# Reshaping a nanobody against a putative quinol monooxygenase

The target is a putative quinol monooxygenase from Sphingorhabdus sp. The site in question combines a methionine-rich helical stretch, a short loop and a neighbouring strand.

Target sequence: MVMIALMIIVMGHIRVRPEDTELFRRRLSDHAATVRGFDGCLHYAIAADMEDAGLWWISERWRDRETQGAHMAGDHMARFNMMMKHVKITEARIESFETDQPGQWLIRT

Starting binder, a 113-residue nanobody: QVQLVESGGGLVQPGRSLRLSCAASGYTLYPFIMAWYRQAPGKQRELVASIASNGDAEYADSVKGRFTISRDNGKNTVYLQMNSLKPEDTAVYYCNVINSDYWGQGTQVTVSS

Here is the predicted structure of the unmutated complex.
Amino acid sequence: MVMIALMIIVMGHIRVRPEDTELFRRRLSDHAATVRGFDGCLHYAIAADMEDAGLWWISERWRDRETQGAHMAGDHMARFNMMMKHVKITEARIESFETDQPGQWLIRT
Amino acid sequence: QVQLVESGGGLVQPGRSLRLSCAASGYTLYPFIMAWYRQAPGKQRELVASIASNGDAEYADSVKGRFTISRDNGKNTVYLQMNSLKPEDTAVYYCNVINSDYWGQGTQVTVSS
């Protein structure tokens, strides 16, 4: 019997003070490069909004809750937390969802 | 918007314990340092404890050994276990995302004989 694990989708946005935008970008770029190398990280992307300075969009896909949880509990996250103490977050909305395989295009394994 | 809701406050005698909770409604925890602050009447708000996403915690000297901060990222919740409560711990307790404007409404803790 084949069990299909639920993927974790993370979507959201973060707004920073305009004067913190470059520091935020650098911190996040370094962090994202590290996260993309983690077991279970299927997608990790952060994008600046094309028209709204300071607004950043977040999308992530994780193989399962276990790998996403290990990421969240990792020392790399604590280091990122400490570096982000110097960035003022003025708005944030970040959500996660559990889902099965996307759509009818998926091949069952 | 992040919405933070504190609970677990109350009136207790000295030496007793309380456990405060802070739930982030509708959101996966953003990977920030979470904190508990308190403010007694007529005093400035002070940091009580903070916790990073990996569970590393820091404490104000006045509460070390008595209070424990913890977090459950799966439930989007941060806790403050307060043991050996003293009258000096009487305050409104707030949770906060460090370096943000996101604060809870606060929960009252009163320690009185």
């Amino acid at each position: 019997m084949v069990m299909i694990a639920l993927m974790i989708i993370v979507m959201g946005h973060i707004r920073v003070r305009p004067e913190d935008t470059e520091l935020f970008r650098r911190r996040l770029s370094d962090h994202a490069a590290t996260v993309r190398g983690f077991d279970g990280c299927l997608h990790y992307a952060i994008a600046a909004d094309m028209e709204d300075a300071g607004l950043w969009w977040i999308s992530e896909r994780w193989r399962d809750r276990e790998t996403q949880g290990a990421h969240m509990a990792g020392d790399h996250m604590a280091r990122f937390n400490m570096m982000m103490k110097h960035v003022k977050i003025t708005e944030a909305r970040i959500e996660s969802f559990e889902t099965d395989q996307p759509g009818q295009w998926l091949i069952r394994t | 918007q992040v919405q933070l809701v504190e609970s677990g406050g109350g009136l207790v005698q000295p030496g007793r314990s309380l456990r405060l909770s802070c739930a982030a409604s509708g959101y996966t925890l953003y990977p920030f340092i979470m904190a508990w602050y308190r403010q007694a009447p007529g005093k400035q708000r002070e940091l009580v404890a903070s916790i990073a996403s990996n569970g590393d915690a820091e404490y104000a000297d006045s509460v070390k050994g008595r209070f424990t901060i913890s977090r459950d990222n799966g439930k989007n919740t941060v806790y403050l276990q307060m043991n050996s409560l003293k009258p000096e711990d009487t305050a409104v307790y707030y949770c906060n995302v460090i370096n943000s404007d996101y604060w809870g409404q606060g929960t009252q803790v009163t320690v009185s004989s």

Every structure and every verdict on binding here comes from computation, and none from experiment. Residues are numbered sequentially along each chain, without an antibody numbering scheme.

At the start, the nanobody's CDR1 loop spans the target's strand and helix, CDR2 sits beside target residues M72 to N81, and CDR3 follows target residues K85 to A92. Each mutant is made from, and compared with, the current lead, meaning the best design so far. All changes are in the binder.

## Y102→G

Q: In CDR3, Y102 rests against target E91 and hydrogen-bonds to the backbone of target A92. What happens when it becomes glycine?

A: Predicted affinity falls, and the starting design remains the lead. The mutant has no reliable modelled pose. Glycine removes the side chain and loosens the backbone, and either effect could unsettle this end of CDR3.

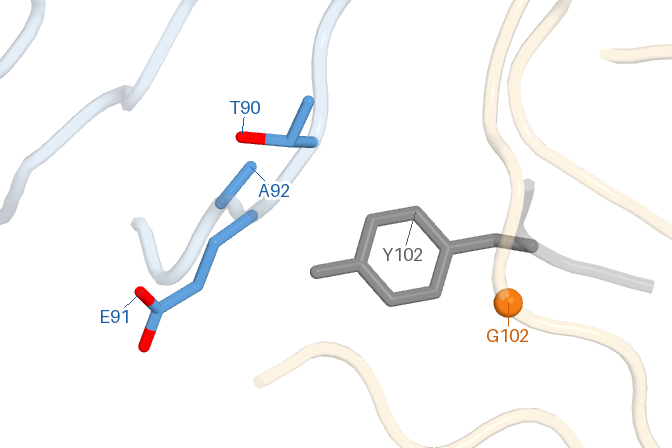
Y102→G beside target T90, E91 and A92, with the old side chain in gray, the new residue in orange and the target's residues in blue. Here and below, any dashes link polar atoms that lie close in one sampled model; the text counts only contacts that most of the models share.

## G26→Y, I33→D and Y102→T

Q: Binder G26 grazes target E95, I33 lies against target N81 and K85, and Y102 meets target E91 and A92. How do tyrosine, aspartate and threonine fare in their places?

A: This mutant is less likely to bind, by the model, and is dropped. Its placement is uncertain, and no single change can be blamed, although losing the Y102 ring plausibly contributes.

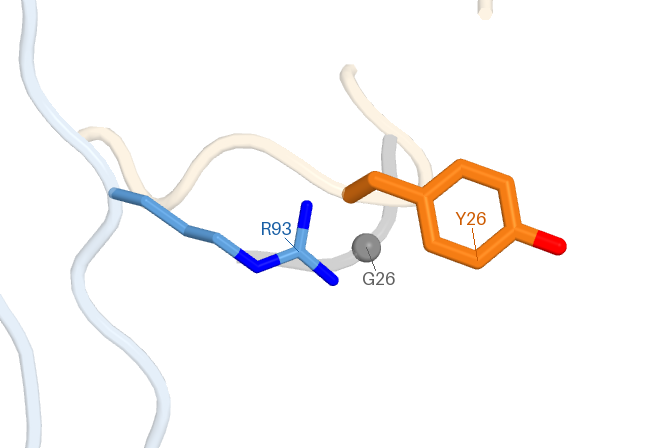
G26→Y near target R93, with the mutant overlaid on the earlier design's pose.

## N99→Y

Q: N99 in CDR3 hydrogen-bonds to the backbone of target K85 and V87, while its own backbone pairs with target I89. What does tyrosine do here?

A: It lowers predicted affinity, so N99 stays. No dependable pose emerges. Asparagine's short amide suits bonding to a nearby backbone, and a large ring probably cannot reproduce that geometry.

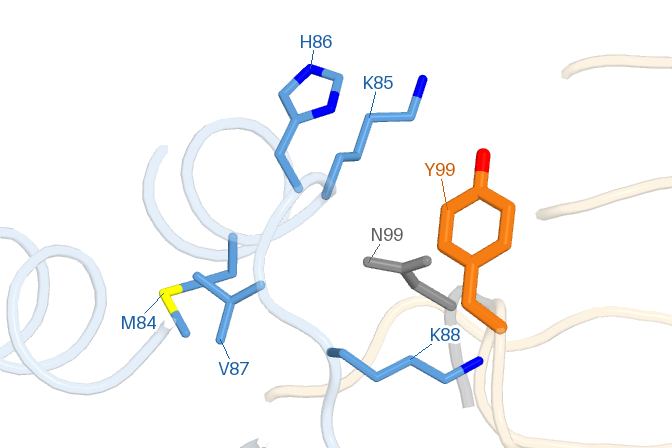
N99→Y alongside target residues M84 to K88.

## P31→M

Q: P31 in CDR1 touches target M77, and its backbone hydrogen-bonds to target N81. What comes of swapping it for methionine?

A: Predicted affinity rises sharply, and this mutant becomes the current lead. M31 keeps the bond to N81 and reaches target I14, F80 and I94. Its long, flexible side chain seems to fill a hydrophobic recess that is too deep for proline. The loop also shifts, with binder Y27 taking over from T28 in backbone pairing with target I94.

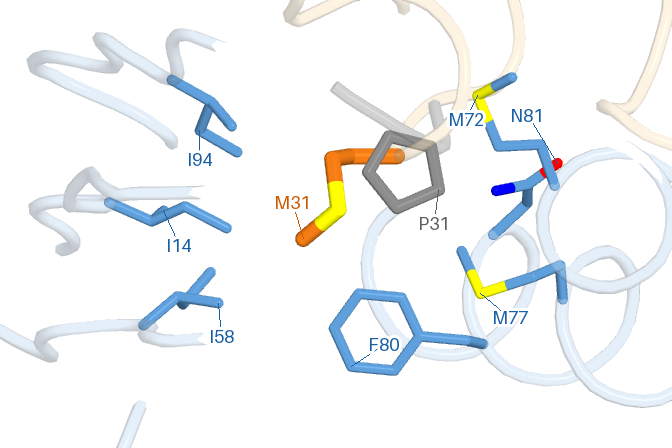
P31→M among target I14, I58, M77, F80, N81 and I94.

## N54→K

Q: In CDR2, N54 hydrogen-bonds to target D75 and sits against target A78. How does lysine compare?

A: By the model, the mutant is far less likely to bind, and N54 is retained. Lysine could in principle pair with the acidic D75, but the model finds no convincing arrangement. A short polar group may matter more here than an opposite charge.

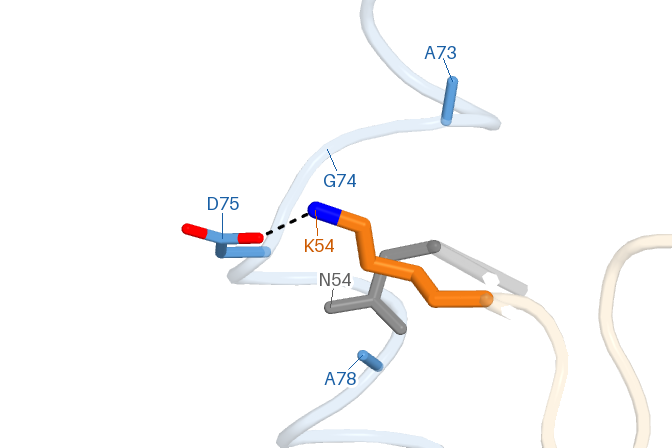
N54→K next to target A73, G74, D75 and A78.

## F32→Q

Q: The ring of F32 in CDR1 nestles among target M84, I89 and A92. What if glutamine takes its place?

A: Predicted affinity falls steeply, leaving the lead unchanged. There is no trustworthy pose to inspect. The likely problem is that an amide among nonpolar side chains gives up water without finding good hydrogen-bond partners.

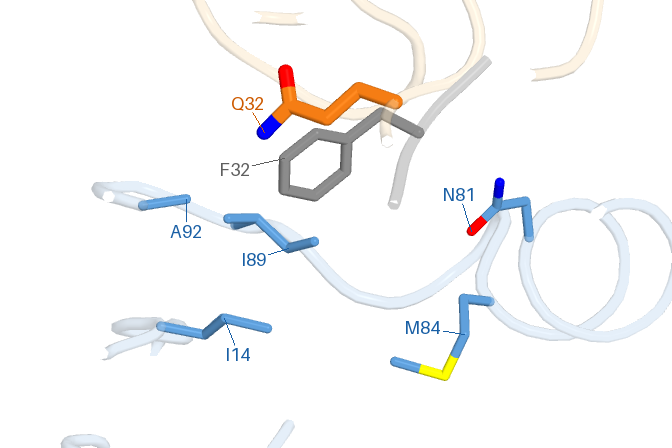
F32→Q with target I14, N81, M84, I89 and A92.

## Y30→R

Q: Y30 in CDR1 lies against target M72 and M77, with a backbone hydrogen bond to target N81. What is the effect of arginine?

A: Binding becomes much less likely, by the model, so tyrosine stays. The new contacts cannot be assigned reliably. Methionines pair well with aromatic rings, and a flexible, charged side chain is probably a poor substitute.

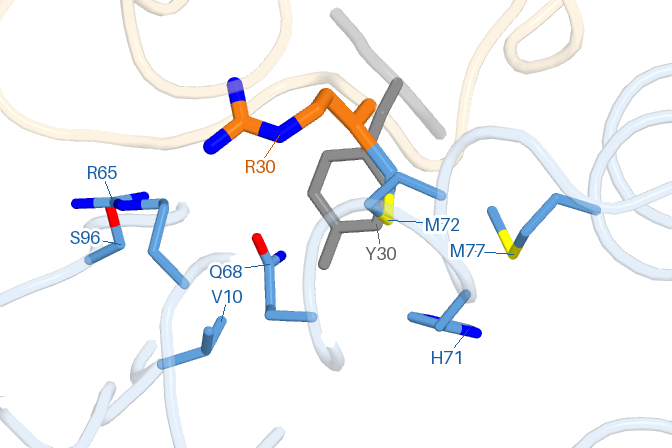
Y30→R amid target residues including Q68, H71, M72 and M77.

## I33→M

Q: At the end of CDR1, I33 contacts N81, M82 and K85 on the target's helix. How does methionine do?

A: Predicted affinity rises, and M33 joins M31 in the current lead. It touches target N81 and M82 but not K85. Meanwhile, binder Y27 moves from target I94 and E95 to I89 and E91. An unbranched side chain may sit more easily on the helix, though the local contacts do not explain the gain.

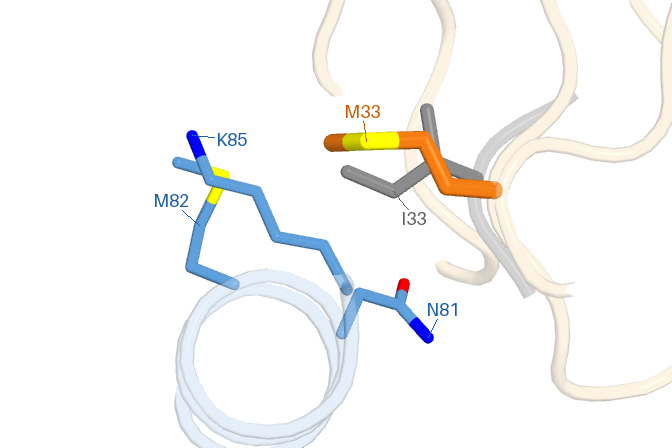
I33→M against target N81, M82 and K85.

## T28→K, D56→Y and Y102→F

Q: Binder T28 hydrogen-bonds to the target's backbone at A92 and I94, D56 sits near the like-charged target D75, and Y102 now bonds to the backbone of target T90. What follows from lysine, tyrosine and phenylalanine, respectively?

A: A large fall in predicted affinity, so none is kept. K28 pairs with the backbone of target I94, Y56 meets target M82, and F102 lies along target I89 to A92. Losing the hydroxyls of T28 and Y102 may outweigh the new contacts and any relief of charge repulsion, but these effects cannot be separated.

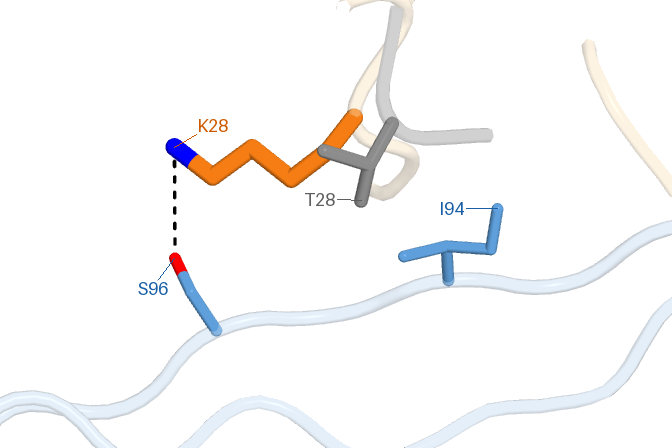
T28→K near target I94 and S96, with the old binder overlaid on the new pose.

## G26→F

Q: G26, at the start of CDR1, only brushes target A92 and R93. What does adding a phenylalanine ring do?

A: The mutant is less likely to bind, by the model, and is set aside. F26 leans on target R93, but binder Y27 loses its hold on target I89 and E91. The ring may gain its contact at its neighbour's expense.

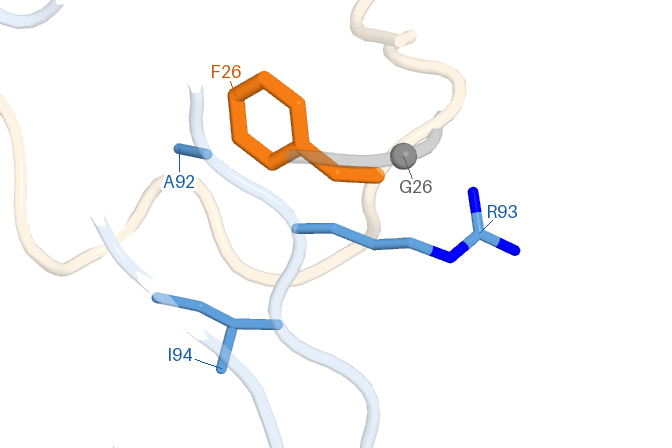
G26→F beside target A92, R93 and I94, with the old binder superimposed on the new pose.

## G26→D

Q: The same glycine, in faint contact with target A92 and R93, now becomes aspartate. How does a negative charge fare?

A: Predicted affinity falls, and the lead holds. D26 does form a salt bridge with target R93, while binder Y27 loses its packing against target I89 and Y30 loses target Q68 and I94. Exposed salt bridges often contribute little, so this one may not repay the rearrangement.

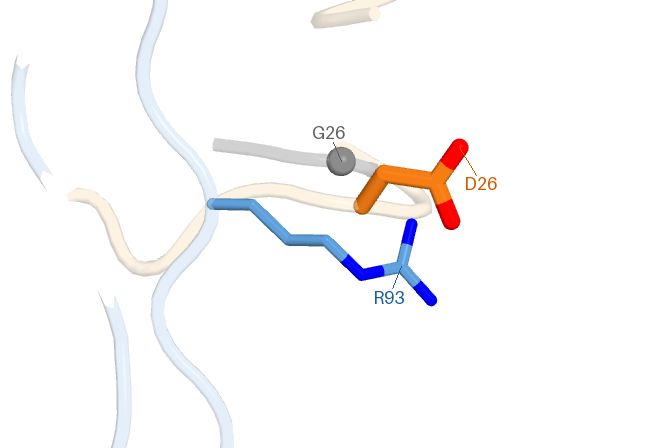
G26→D and target R93, with the old binder placed on the new pose.

## N54→H, N99→M and Y102→L

Q: These binder residues all hydrogen-bond to the target's backbone: N54 at G74, N99 at M84, V87 and I89, and Y102 at T90. What happens with histidine, methionine and leucine?

A: The model makes this mutant far less likely to bind, and it is discarded. No clear pose is found. Methionine and leucine cannot replace the side-chain hydrogen bonds, which is a plausible cause, though each change's share is unknown.

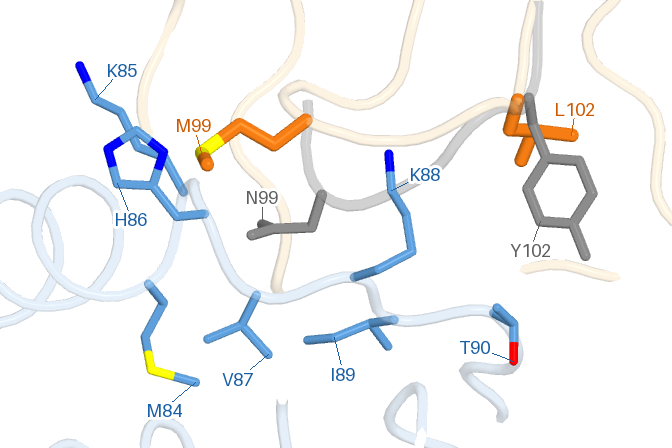
N99→M and Y102→L along target M84 to T90, with the mutant overlaid on the earlier design's pose.

## Y27→L

Q: Y27 in CDR1 contacts target I89, E91 and A92, and hydrogen-bonds to the I89 backbone. What does leucine make of this spot?

A: Predicted affinity drops sharply, and the lead is unchanged. L27 retains only the A92 contact, and binder T28 loses its hydrogen bonds to that same target residue. In this setting, tyrosine appears to brace the loop against the strand.

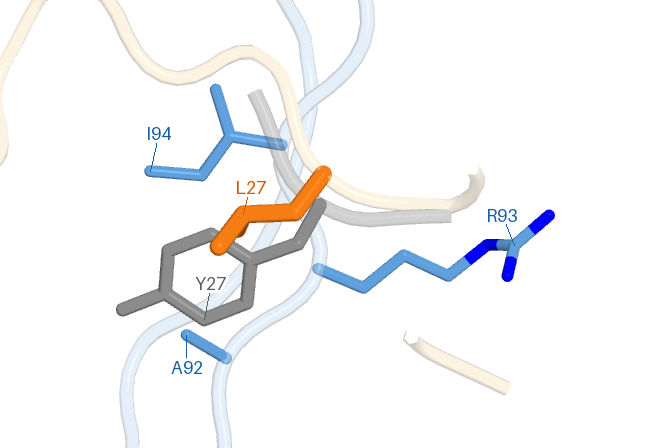
Y27→L by target A92, R93 and I94, with the old binder overlaid on the new pose.

## G26→F, Y27→L and A52→L

Q: Binder G26 skims target A92 and R93, Y27 contacts target I89, E91 and A92, and A52 in CDR2 touches target A78. What if they become phenylalanine, leucine and leucine together?

A: The mutant is more likely to bind, by the model, and all three changes enter the current lead. F26 lies against target R93 and E95, L27 meets target A92 and I94, and the backbones of F26 and T28 both pair with target I94. On the helix, L52 reaches target M82 as well as A78.

G26→F and Y27→L each lower predicted affinity alone. Together they may let CDR1 settle differently along the strand, or L52 may compensate for them. Without a mutant carrying only A52→L, the credit belongs to the combination.

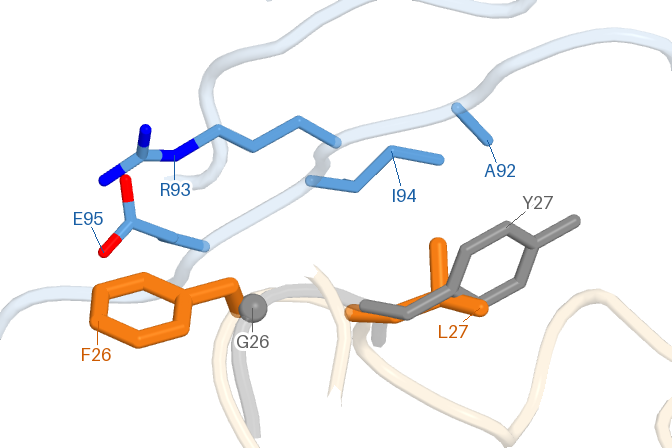
Y27→L and G26→F along target A92 to E95, with the old binder superimposed on the new pose.

## N54→Y

Q: In this lead, binder N54 hydrogen-bonds to target D75 and touches target A78. How does tyrosine perform?

A: Predicted affinity falls a long way, so N54 remains. Y54 rests on target A73 without the D75 bond, and binder S53 and framework residue N73 lose hydrogen bonds to the target's backbone. As with lysine, the larger side chain probably disrupts a close polar fit.

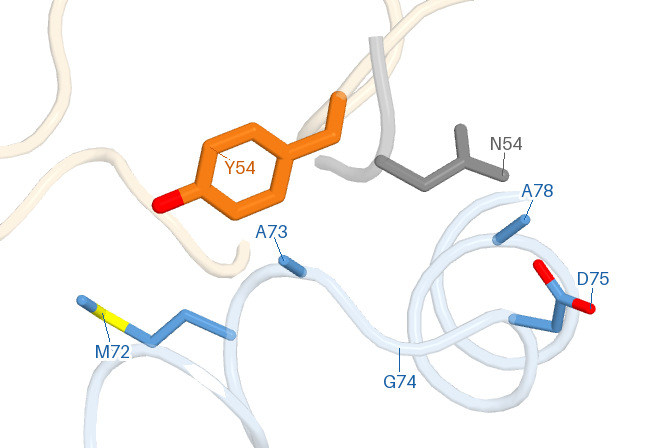
N54→Y near target M72, A73, D75 and A78.

## Y102→A

Q: Binder Y102 is back against target E91, bonding to the backbone of target A92. What results from trimming it to alanine?

A: Binding is less likely, by the model, and tyrosine is kept. A102 makes no consistent contact with the target. Since alanine lacks glycine's extra flexibility, the missing side chain is the simplest explanation for both results.

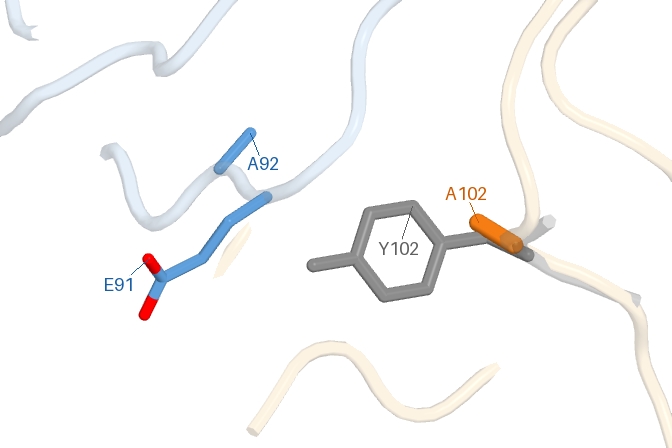
Y102→A beside target E91 and A92.

## F26→G, L27→Y and M31→F

Q: Binder F26 and L27 cover target A92 to E95, while M31 contacts target I58, M77 and I94. What happens when the first two revert to glycine and tyrosine, and M31 becomes phenylalanine?

A: Predicted affinity falls, and the lead stands. F31 reaches target I14, I58, F80 and I94, and Y27 pairs with the I94 backbone, but G26 hardly meets the strand. The loss may come from the reversions, so it does not show that position 31 rejects a ring.

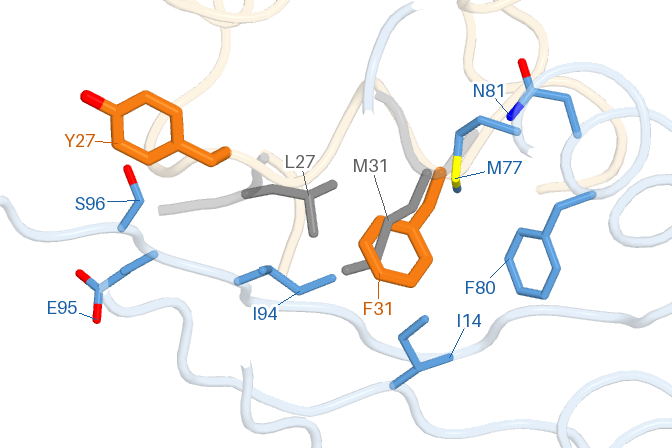
M31→F and L27→Y among target I14, M77, F80, I94 and E95.

## The design with P31→M, I33→M, G26→F, Y27→L and A52→L

The best design overall carries these five changes. Its predicted affinity is far above that of the starting nanobody, and its interface is modelled with confidence.

Final sequence: QVQLVESGGGLVQPGRSLRLSCAASFLTLYMFMMAWYRQAPGKQRELVASILSNGDAEYADSVKGRFTISRDNGKNTVYLQMNSLKPEDTAVYYCNVINSDYWGQGTQVTVSS

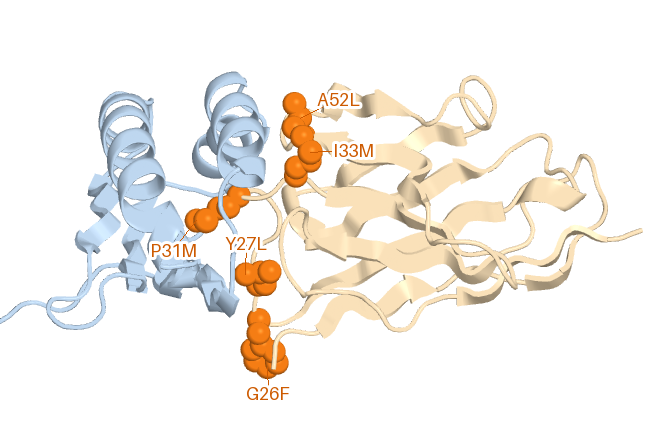
The whole final complex, with the target in pale blue, the binder in pale orange and the side chains that differ from the start as orange spheres.

## What this target wants from a binder

The predictions favor hydrophobic CDR1 side chains between the target's helix and strands. Methionine at binder position 31 gives the largest predicted gain, flanked by aromatic Y30 against target M72 and M77 and by F32 against target I14, I89 and I94. Methionine is also preferred to isoleucine at position 33. Binder F26, L27 and L52 are favored as a set, with CDR1 pairing its backbone with target I94.

Around that core, the model prefers closely fitted polar contacts. These come from short asparagines at binder position 54, facing target D75, and at position 99, facing the backbone of target K85 and V87. Tyrosine at position 102 supplies both a ring and a hydrogen bond beside target E91 and A92. Binder S53 bonds to target N81 and D101 forms a salt bridge with target K88, though neither is tested by a change.

The predictions argue against trading the rings at 30 and 32 for charged or polar chains, enlarging either asparagine, or shrinking Y102. They also discourage judging a change by one new contact, since a salt bridge or ring at position 26 can come with losses elsewhere in the loop.